# Side-chain chemistry at a nanobody interface with a RovC-like protein

A helical surface that mixes leucine and tyrosine with charged side chains poses a chemical problem: a binder must cover the nonpolar groups without stranding a charge away from water. The target here, the bacterial T6SS transcription factor RovC-like DNA binding domain-containing protein, presented such a surface to a nanobody (VHH). Every structure and binding effect described was computed, not measured.

Target sequence: MSRSGFKDSPPLTERVNAYDEAHLATYLRLLDAAEEGADWREVVKIVFGLDADADPLRAKHMHDSHLARARWMTEHGYRHLLQPRMQ

Starting nanobody: QVQLQESGGGLVQPGGSLRLSCAASGFTSGIRAMFWVRQAPGEGREWVSVINVRIGLTYYADSVKGRFTIARDNVKNTLYLLMDSLKSDDTAVYYCAALKMEGSGEDVSIHWGQGTQVTVSS

Computed backbone of the complex, before any changes:
């Protein structure tokens, strides 16, 4: 995984992982776009820099898997971020 | 910067109720989620509840589900935690926290309040 790259799908772990921490802003942007009813083709271009017309199956998978993880973050993952070590 | 200020804590008997408030001020645009987190004496922090600011979805820890209600007043930028049927196990410092997207959406920060003490004792 490069610092500027995305995996085709996020690692699915029971706890927040390093990929999740590096992509929190991505997850929030995906949630915002979903709430606004945005076209996923436009979303993948803006968020991932992908041309959905060039590889629609990969772009769709990338969008859907990251959005699913973003929703998991709101329900489960934020616990790990909000339980920092005391001093 | 965003500032969070909790209030409404105090001493209450088992079975009692309290309402906590968290006023958000400063640069509050970009806040995407707000939380209540608590810390009991000698323990780590425990997540209590979250509200998604844009769509209003709420989630609760199993230990408080059915007894606590999180709510937000978008006009006042104030987060509330309505606590009913309080038990001694609920004794803790309660913190408000906000997850904020910064700048043009390339970074995320977490902001914390100072905490308010809730004590449930007969």

Numbering runs sequentially along each chain and follows no antibody scheme. Residues belong to the binder unless marked as the target's, and CDR1 to CDR3 are its binding loops. The starting design was the first running best.

1. The edits p.Arg32Phe and p.Glu106Asp were made together. Arg32, in CDR1, had lain against target Leu28 and formed a salt bridge with target Asp32, while Glu106, in CDR3, had grazed target Ala25. Once they were introduced, the nanobody became a far weaker predicted binder. It could not be placed reliably on the target. Losing the salt bridge was a plausible cause, although the edits were not separated.

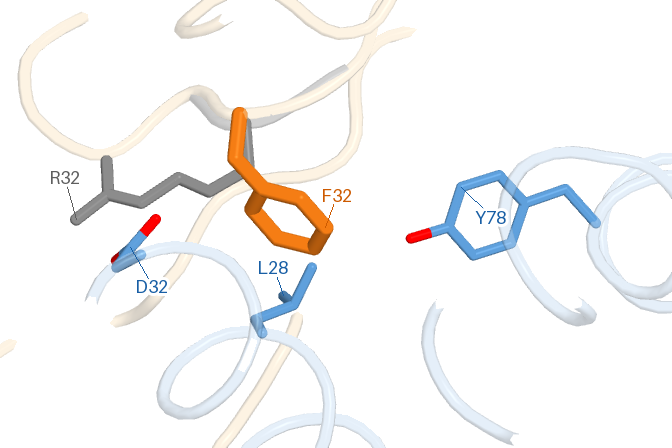
The p.Arg32Phe edit overlaid on the earlier pose, with the old side chain gray, the new one orange and target Leu28, Asp32 and Tyr78 blue. The close-ups each come from a single predicted structure, whose polar contacts are dashed; the discussion ignores those that don't recur across predictions.

2. The edit p.Ile55Arg replaced a CDR2 residue that had only brushed target Glu35. Computationally, this variant bound very unfavorably compared with the running best. No dependable arrangement emerged, so contacts could not explain why a positive charge failed beside an acidic residue.

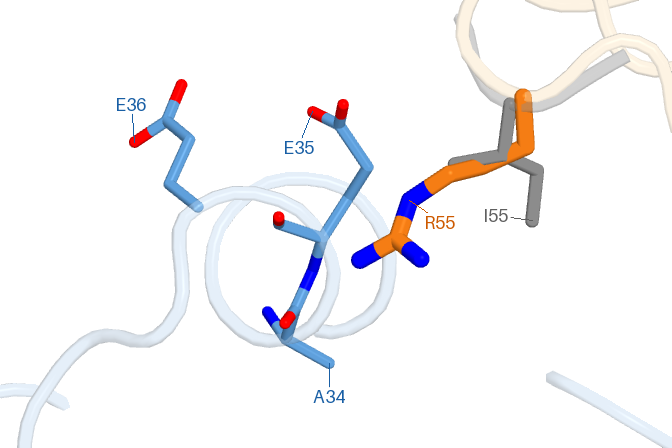
The p.Ile55Arg edit overlaid on the earlier pose, near target Ala34, Glu35 and Glu36.

3. The edit p.Arg32Asn put a short, neutral amide where arginine had met target Leu28 and Asp32. The variant's predicted engagement with the target faded sharply, and its position became uncertain. This single edit suggested that position 32 needed arginine's reach, its charge or both.

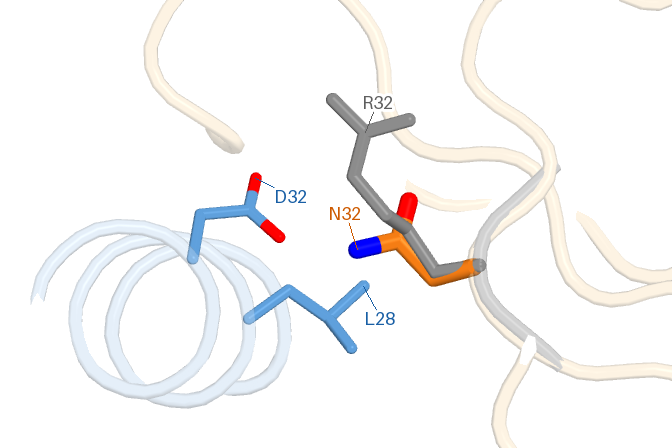
The p.Arg32Asn edit overlaid on the earlier pose, near target Leu28 and Asp32.

4. The edits p.Arg54Lys and p.Tyr59Asn both fell in CDR2. Arg54 had formed salt bridges with target Asp32, Glu35 and Glu36, and Tyr59 had rested on target Glu75. Predicted binding afterward was about the same, and the starting design was retained. Lys54 bridged only to target Asp32, and Asn59 hardly reached the target. Val50 gained contact with target Tyr78, while Val108 left target Leu28. Keeping a positive charge at position 54 may have mattered more than keeping every partner.

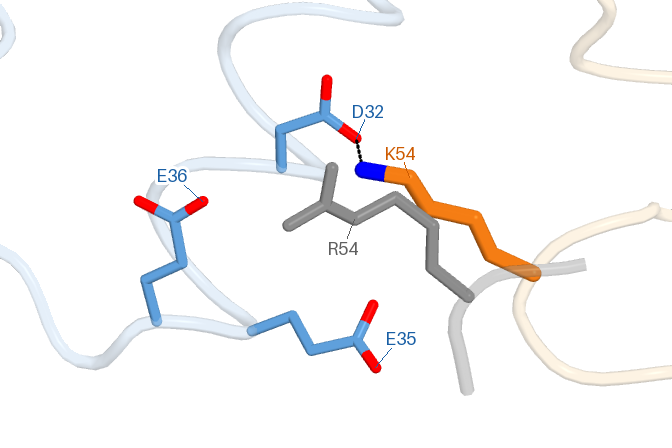
The p.Arg54Lys edit with target Asp32, Glu35 and Glu36.

5. The edit p.Leu99Glu changed a CDR3 leucine that had packed against target Leu28 and Tyr78. With glutamate in place, the nanobody became a much weaker binder in the prediction, with no convincing bound structure. Burying a carboxylate among nonpolar groups probably cost too much, since it would shed water without gaining a countercharge.

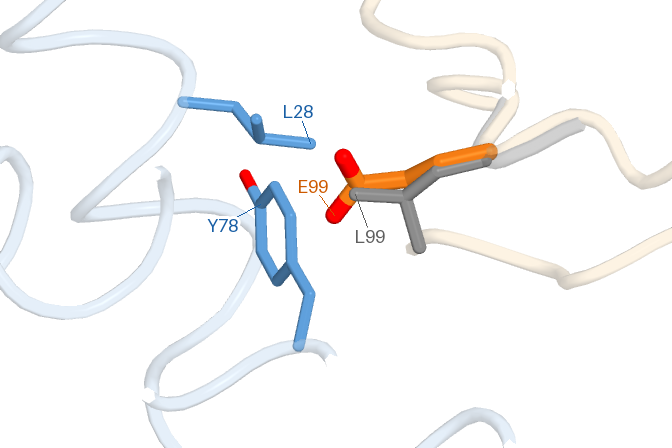
The p.Leu99Glu edit overlaid on the earlier pose, near target Leu28 and Tyr78.

6. The edits p.Tyr59Leu and p.Val108Phe were combined. Tyr59 had contacted target Glu75, and Val108, in CDR3, had sat against target Leu24, Ala25 and Leu28. In the computation, this variant bound far less favorably than the running best. Its placement was unreliable. A phenyl ring may have crowded the valine's niche, though the loss of tyrosine could also have contributed.

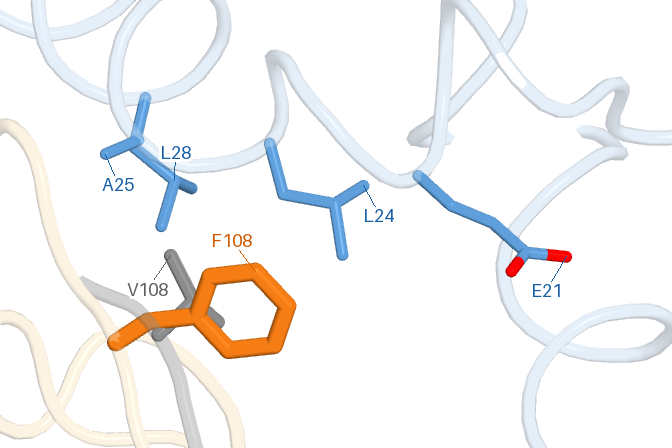
The p.Val108Phe edit with target Leu24, Ala25 and Leu28.

7. The edits p.Phe35Met and p.Val108Leu replaced a CDR1 ring that had touched target Tyr78 and Leu82, along with the valine beside target Leu24, Ala25 and Leu28. Modelled engagement fell steeply, leaving no trustworthy contacts to inspect. Either exchanging a flat ring for a flexible chain or lengthening residue 108 could have spoiled the fit.

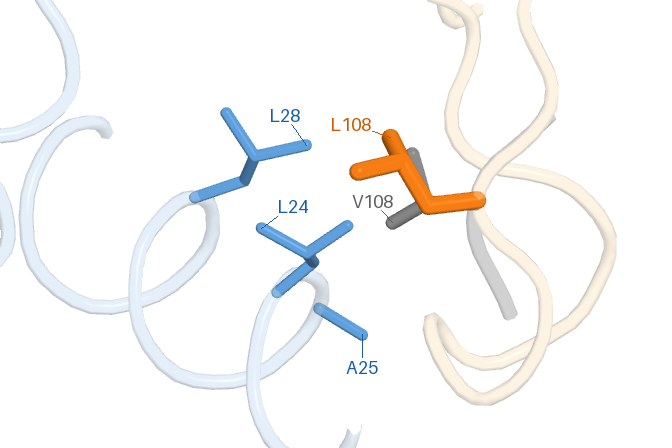
The p.Val108Leu edit overlaid on the earlier pose, near target Leu24, Ala25 and Leu28.

8. The edit p.Ala33Ile enlarged a CDR1 side chain that had touched target Tyr78. Predicted binding after the edit was stronger, and this variant became the running best. Ile33 reached target Leu28 as well as Tyr78, although framework Val37 lost contact with target Leu82. The branched hydrocarbon probably filled nonpolar space that a methyl group had left empty.

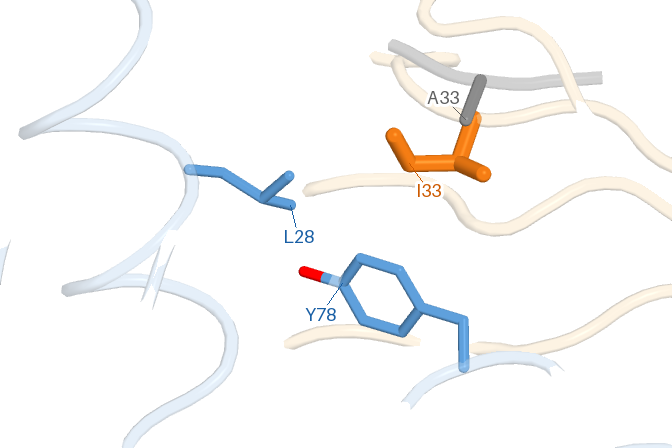
The p.Ala33Ile edit with target Leu28 and Tyr78.

9. The edit p.Arg54Tyr replaced an arginine that now formed salt bridges with target Asp32 and Glu36. Once it was introduced, the nanobody became a weaker predicted binder, and arginine was kept. Tyr54 lay against target Asp32, Glu35 and Glu36, with a hydrogen bond to the last. Given the earlier tolerance of lysine, this acidic patch appeared to prefer a cation to a neutral donor.

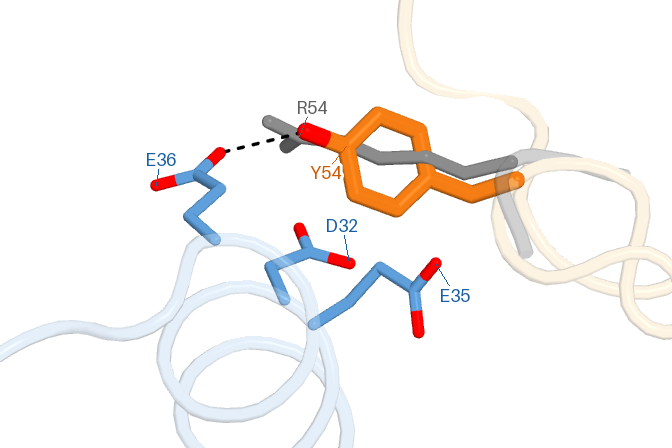
The p.Arg54Tyr edit with target Asp32, Glu35 and Glu36.

10. The edits p.Phe35Tyr and p.Asn52Phe came together. Phe35 had contacted target Tyr78 and Leu82, whereas Asn52, in CDR2, had scarcely met target Leu31. Computationally, the variant bound far more favorably than the running best, and both edits were carried forward. Tyr35 kept the packing and added a hydrogen bond to the backbone of target Tyr78. Phe52 settled against target Thr74 and Tyr78, and Met101 gained target Ala25. Both the hydroxyl anchor and the added aromatic surface plausibly helped, in unknown shares.

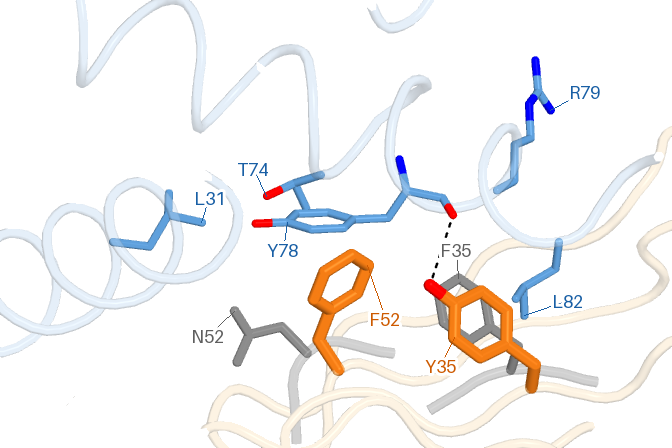
The p.Phe35Tyr and p.Asn52Phe edits with target Leu31, Thr74, Tyr78 and Leu82.

11. The edits p.Tyr35Gln and p.Phe52Met exchanged those same rings, which between them had touched target Thr74, Tyr78 and Leu82. The variant's engagement was predicted to fade greatly. Met52 kept its predecessor's partners, but Gln35 left target Tyr78 and bonded to the backbone of target Leu82, while Met101 lost target Ala25. Flexible chains probably covered this surface less well than rigid rings.

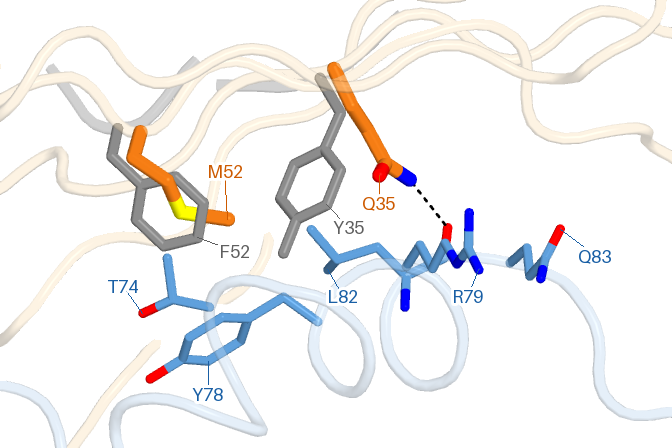
The p.Tyr35Gln and p.Phe52Met edits with target Thr74, Tyr78 and Leu82.

12. The edits p.Ile33Phe and p.Ala97Val both added bulk. Ile33 had leaned on target Tyr78, and Ala97, in CDR3, had just reached target Leu82. Computed binding afterward was far weaker, and no reliable complex was obtained. Space that accommodated isoleucine may have been too small for phenylalanine, but Val97 could equally have disturbed the packing.

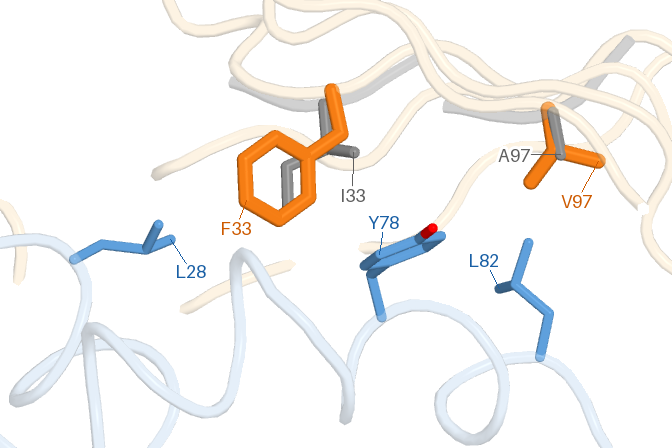
The p.Ile33Phe and p.Ala97Val edits with target Leu28, Tyr78 and Leu82.

13. The edit p.Met101Asn changed a CDR3 residue that had stretched across target Ala25, Leu28 and Arg29. With it, the nanobody became a weaker binder in the model. Asn101 touched only target Ala25, bonding to its backbone, and the binder shifted. Ile33 and Tyr35 lost target Tyr78, which Trp47 and Val50 now contacted. Methionine's long nonpolar chain seemed to help keep the whole interface aligned.

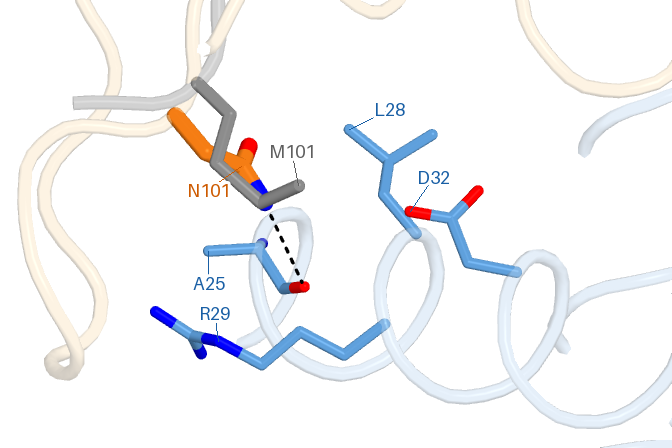
The p.Met101Asn edit with target Ala25, Leu28 and Arg29.

14. The edits p.Tyr35Lys and p.Glu106Val were paired. Tyr35 had bonded to target Tyr78 and packed against it and target Leu82, while Glu106 had skimmed target Ala25. Computationally, the variant compared very unfavorably with the running best. Lys35 bonded to the backbone of target Arg79 and Leu81, but both it and Leu99 lost target Tyr78. Val106 remained marginal, so replacing the ring with a charge was the likelier cause.

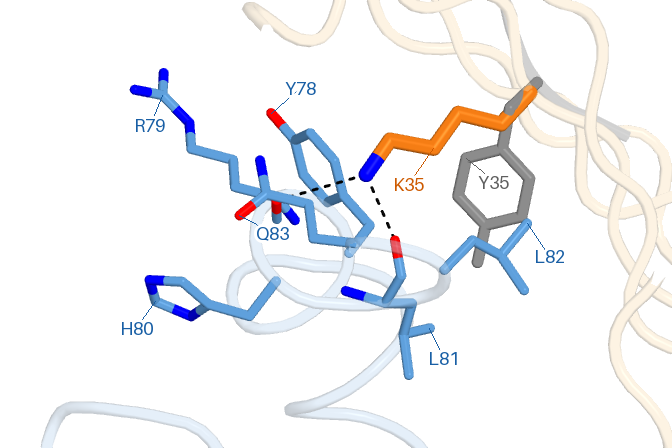
The p.Tyr35Lys edit with target Tyr78, Arg79, Leu81 and Leu82.

15. The edits p.Ile55Leu and p.Ser104Pro altered CDR2 and CDR3. Ile55 had packed against target Glu35, and Ser104 had lightly touched target Arg29. Predicted engagement intensified, and both edits entered the running best. Leu55 found a nonpolar partner in target Leu31, Leu57 met target Thr74, and Val108 left target Ala25. The backbones of Gly103, Pro104 and Gly105 formed hydrogen bonds with target Arg29. Proline may have stiffened the loop in a suitable shape, although its effect was not isolated from leucine's.

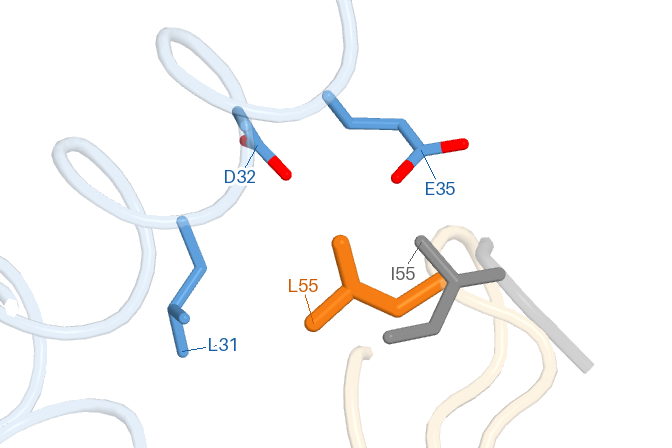
The p.Ile55Leu edit with target Leu31, Asp32 and Glu35.

16. The edit p.Tyr59Leu was made alone, on a tyrosine that by now touched target Thr74 and Glu75 and hydrogen-bonded to the former. Binding after the edit was predicted to be weaker. Leu59 retained only target Glu75, and Glu106 lost its bond to the backbone of target Ala25. The hold on target Thr74 probably mattered. Its absence from the starting design might explain why asparagine had been tolerated in variant 4.

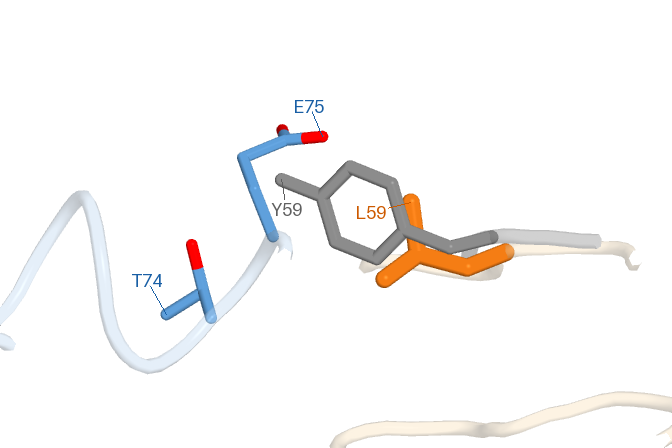
The p.Tyr59Leu edit with target Thr74 and Glu75.

17. The edits p.Arg32Phe and p.Phe52Asn replaced the arginine at target Leu28 and Asp32 and the ring at target Thr74 and Tyr78. Once both were introduced, the nanobody became a far weaker predicted binder. Its orientation could not be established. Removing a salt bridge and aromatic packing together presumably loosened its hold on both stretches of helix.

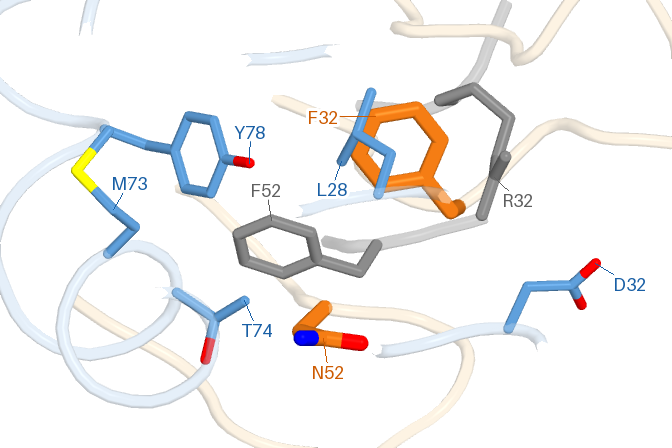
The p.Arg32Phe and p.Phe52Asn edits with target Leu28, Asp32, Thr74 and Tyr78.

18. The edits p.Gly105Tyr and p.Glu106Trp put aromatic residues into CDR3. The Gly105 backbone had bonded to target Arg29, while Glu106 had touched target His23 and bonded to target Ala25 and Thr26. Computationally, the variant bound less favorably than the running best. Tyr105 found no lasting partner, Trp106 lay against target Arg29, and the loop's backbone bonds to that arginine disappeared. The new packing apparently did not repay the lost polar network.

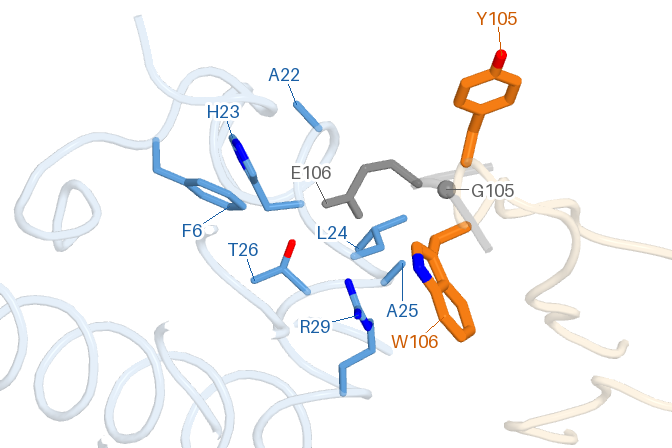
The p.Gly105Tyr and p.Glu106Trp edits with target His23, Ala25, Thr26 and Arg29.

19. The edits p.Arg32Phe and p.Glu106Asp recurred in the newer background. Arg32 had met target Leu28 and Asp32, and Glu106 had bonded to the backbone of target Ala25 and Thr26 and to the latter's side chain. Predicted engagement faded greatly. Phe32 packed against target Leu24 and Leu28 without the salt bridge, and Ile33 lost target Tyr78. The shorter Asp106 kept the side-chain bond but lost those to the backbone. Either edit could have contributed, though variant 3 pointed toward the loss of arginine.

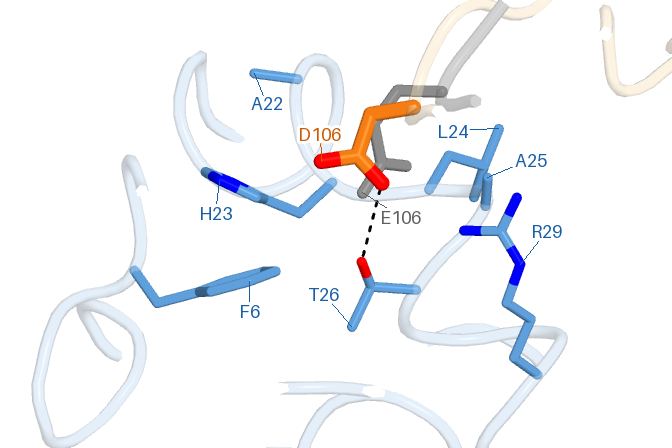
The p.Glu106Asp edit with target Ala22, His23, Ala25 and Thr26.

The best design overall was variant 15, which carried p.Ala33Ile, p.Phe35Tyr, p.Asn52Phe, p.Ile55Leu and p.Ser104Pro and was predicted to bind far better than the start.

Final nanobody: QVQLQESGGGLVQPGGSLRLSCAASGFTSGIRIMYWVRQAPGEGREWVSVIFVRLGLTYYADSVKGRFTIARDNVKNTLYLLMDSLKSDDTAVYYCAALKMEGPGEDVSIHWGQGTQVTVSS

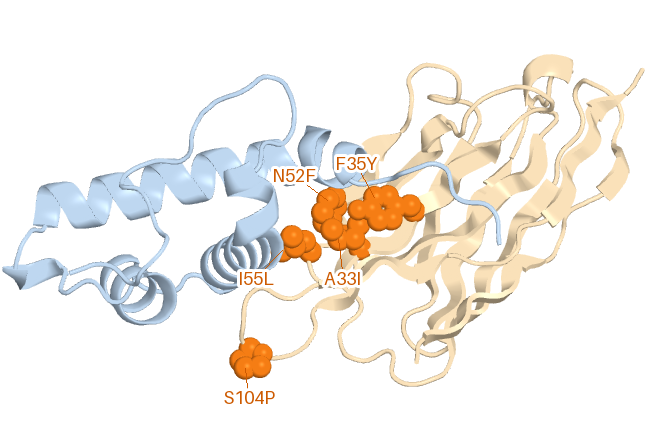
The whole final complex, with the target pale blue, the binder pale orange and side chains that differ from the start as orange spheres.

The predictions favored a closely fitted, largely nonpolar center around target Tyr78. It consisted of a medium-sized branched residue at binder position 33, a tyrosine at 35 that could both pack and bond to backbone, and an aromatic ring at 52. Met101 extended the packing across target Ala25, Leu28 and Arg29, Leu55 covered target Leu31, and Tyr59 bonded to target Thr74.

Around that center, they favored matched polar groups: arginine at 32 for target Asp32, a cation at 54 for the acidic patch, a Gly103 to Gly105 segment offering its backbone to target Arg29, and a glutamate at 106 long enough to reach the target's backbone. They disfavored neutral replacements at 32 or 54, arginine at 55, leucine at 59, an acid at 99 and a short amide at 101. On the less certain evidence of paired edits, they also disfavored losing the rings at 35 and 52, placing aromatic residues at 33, 105 or 106, and enlarging Val108.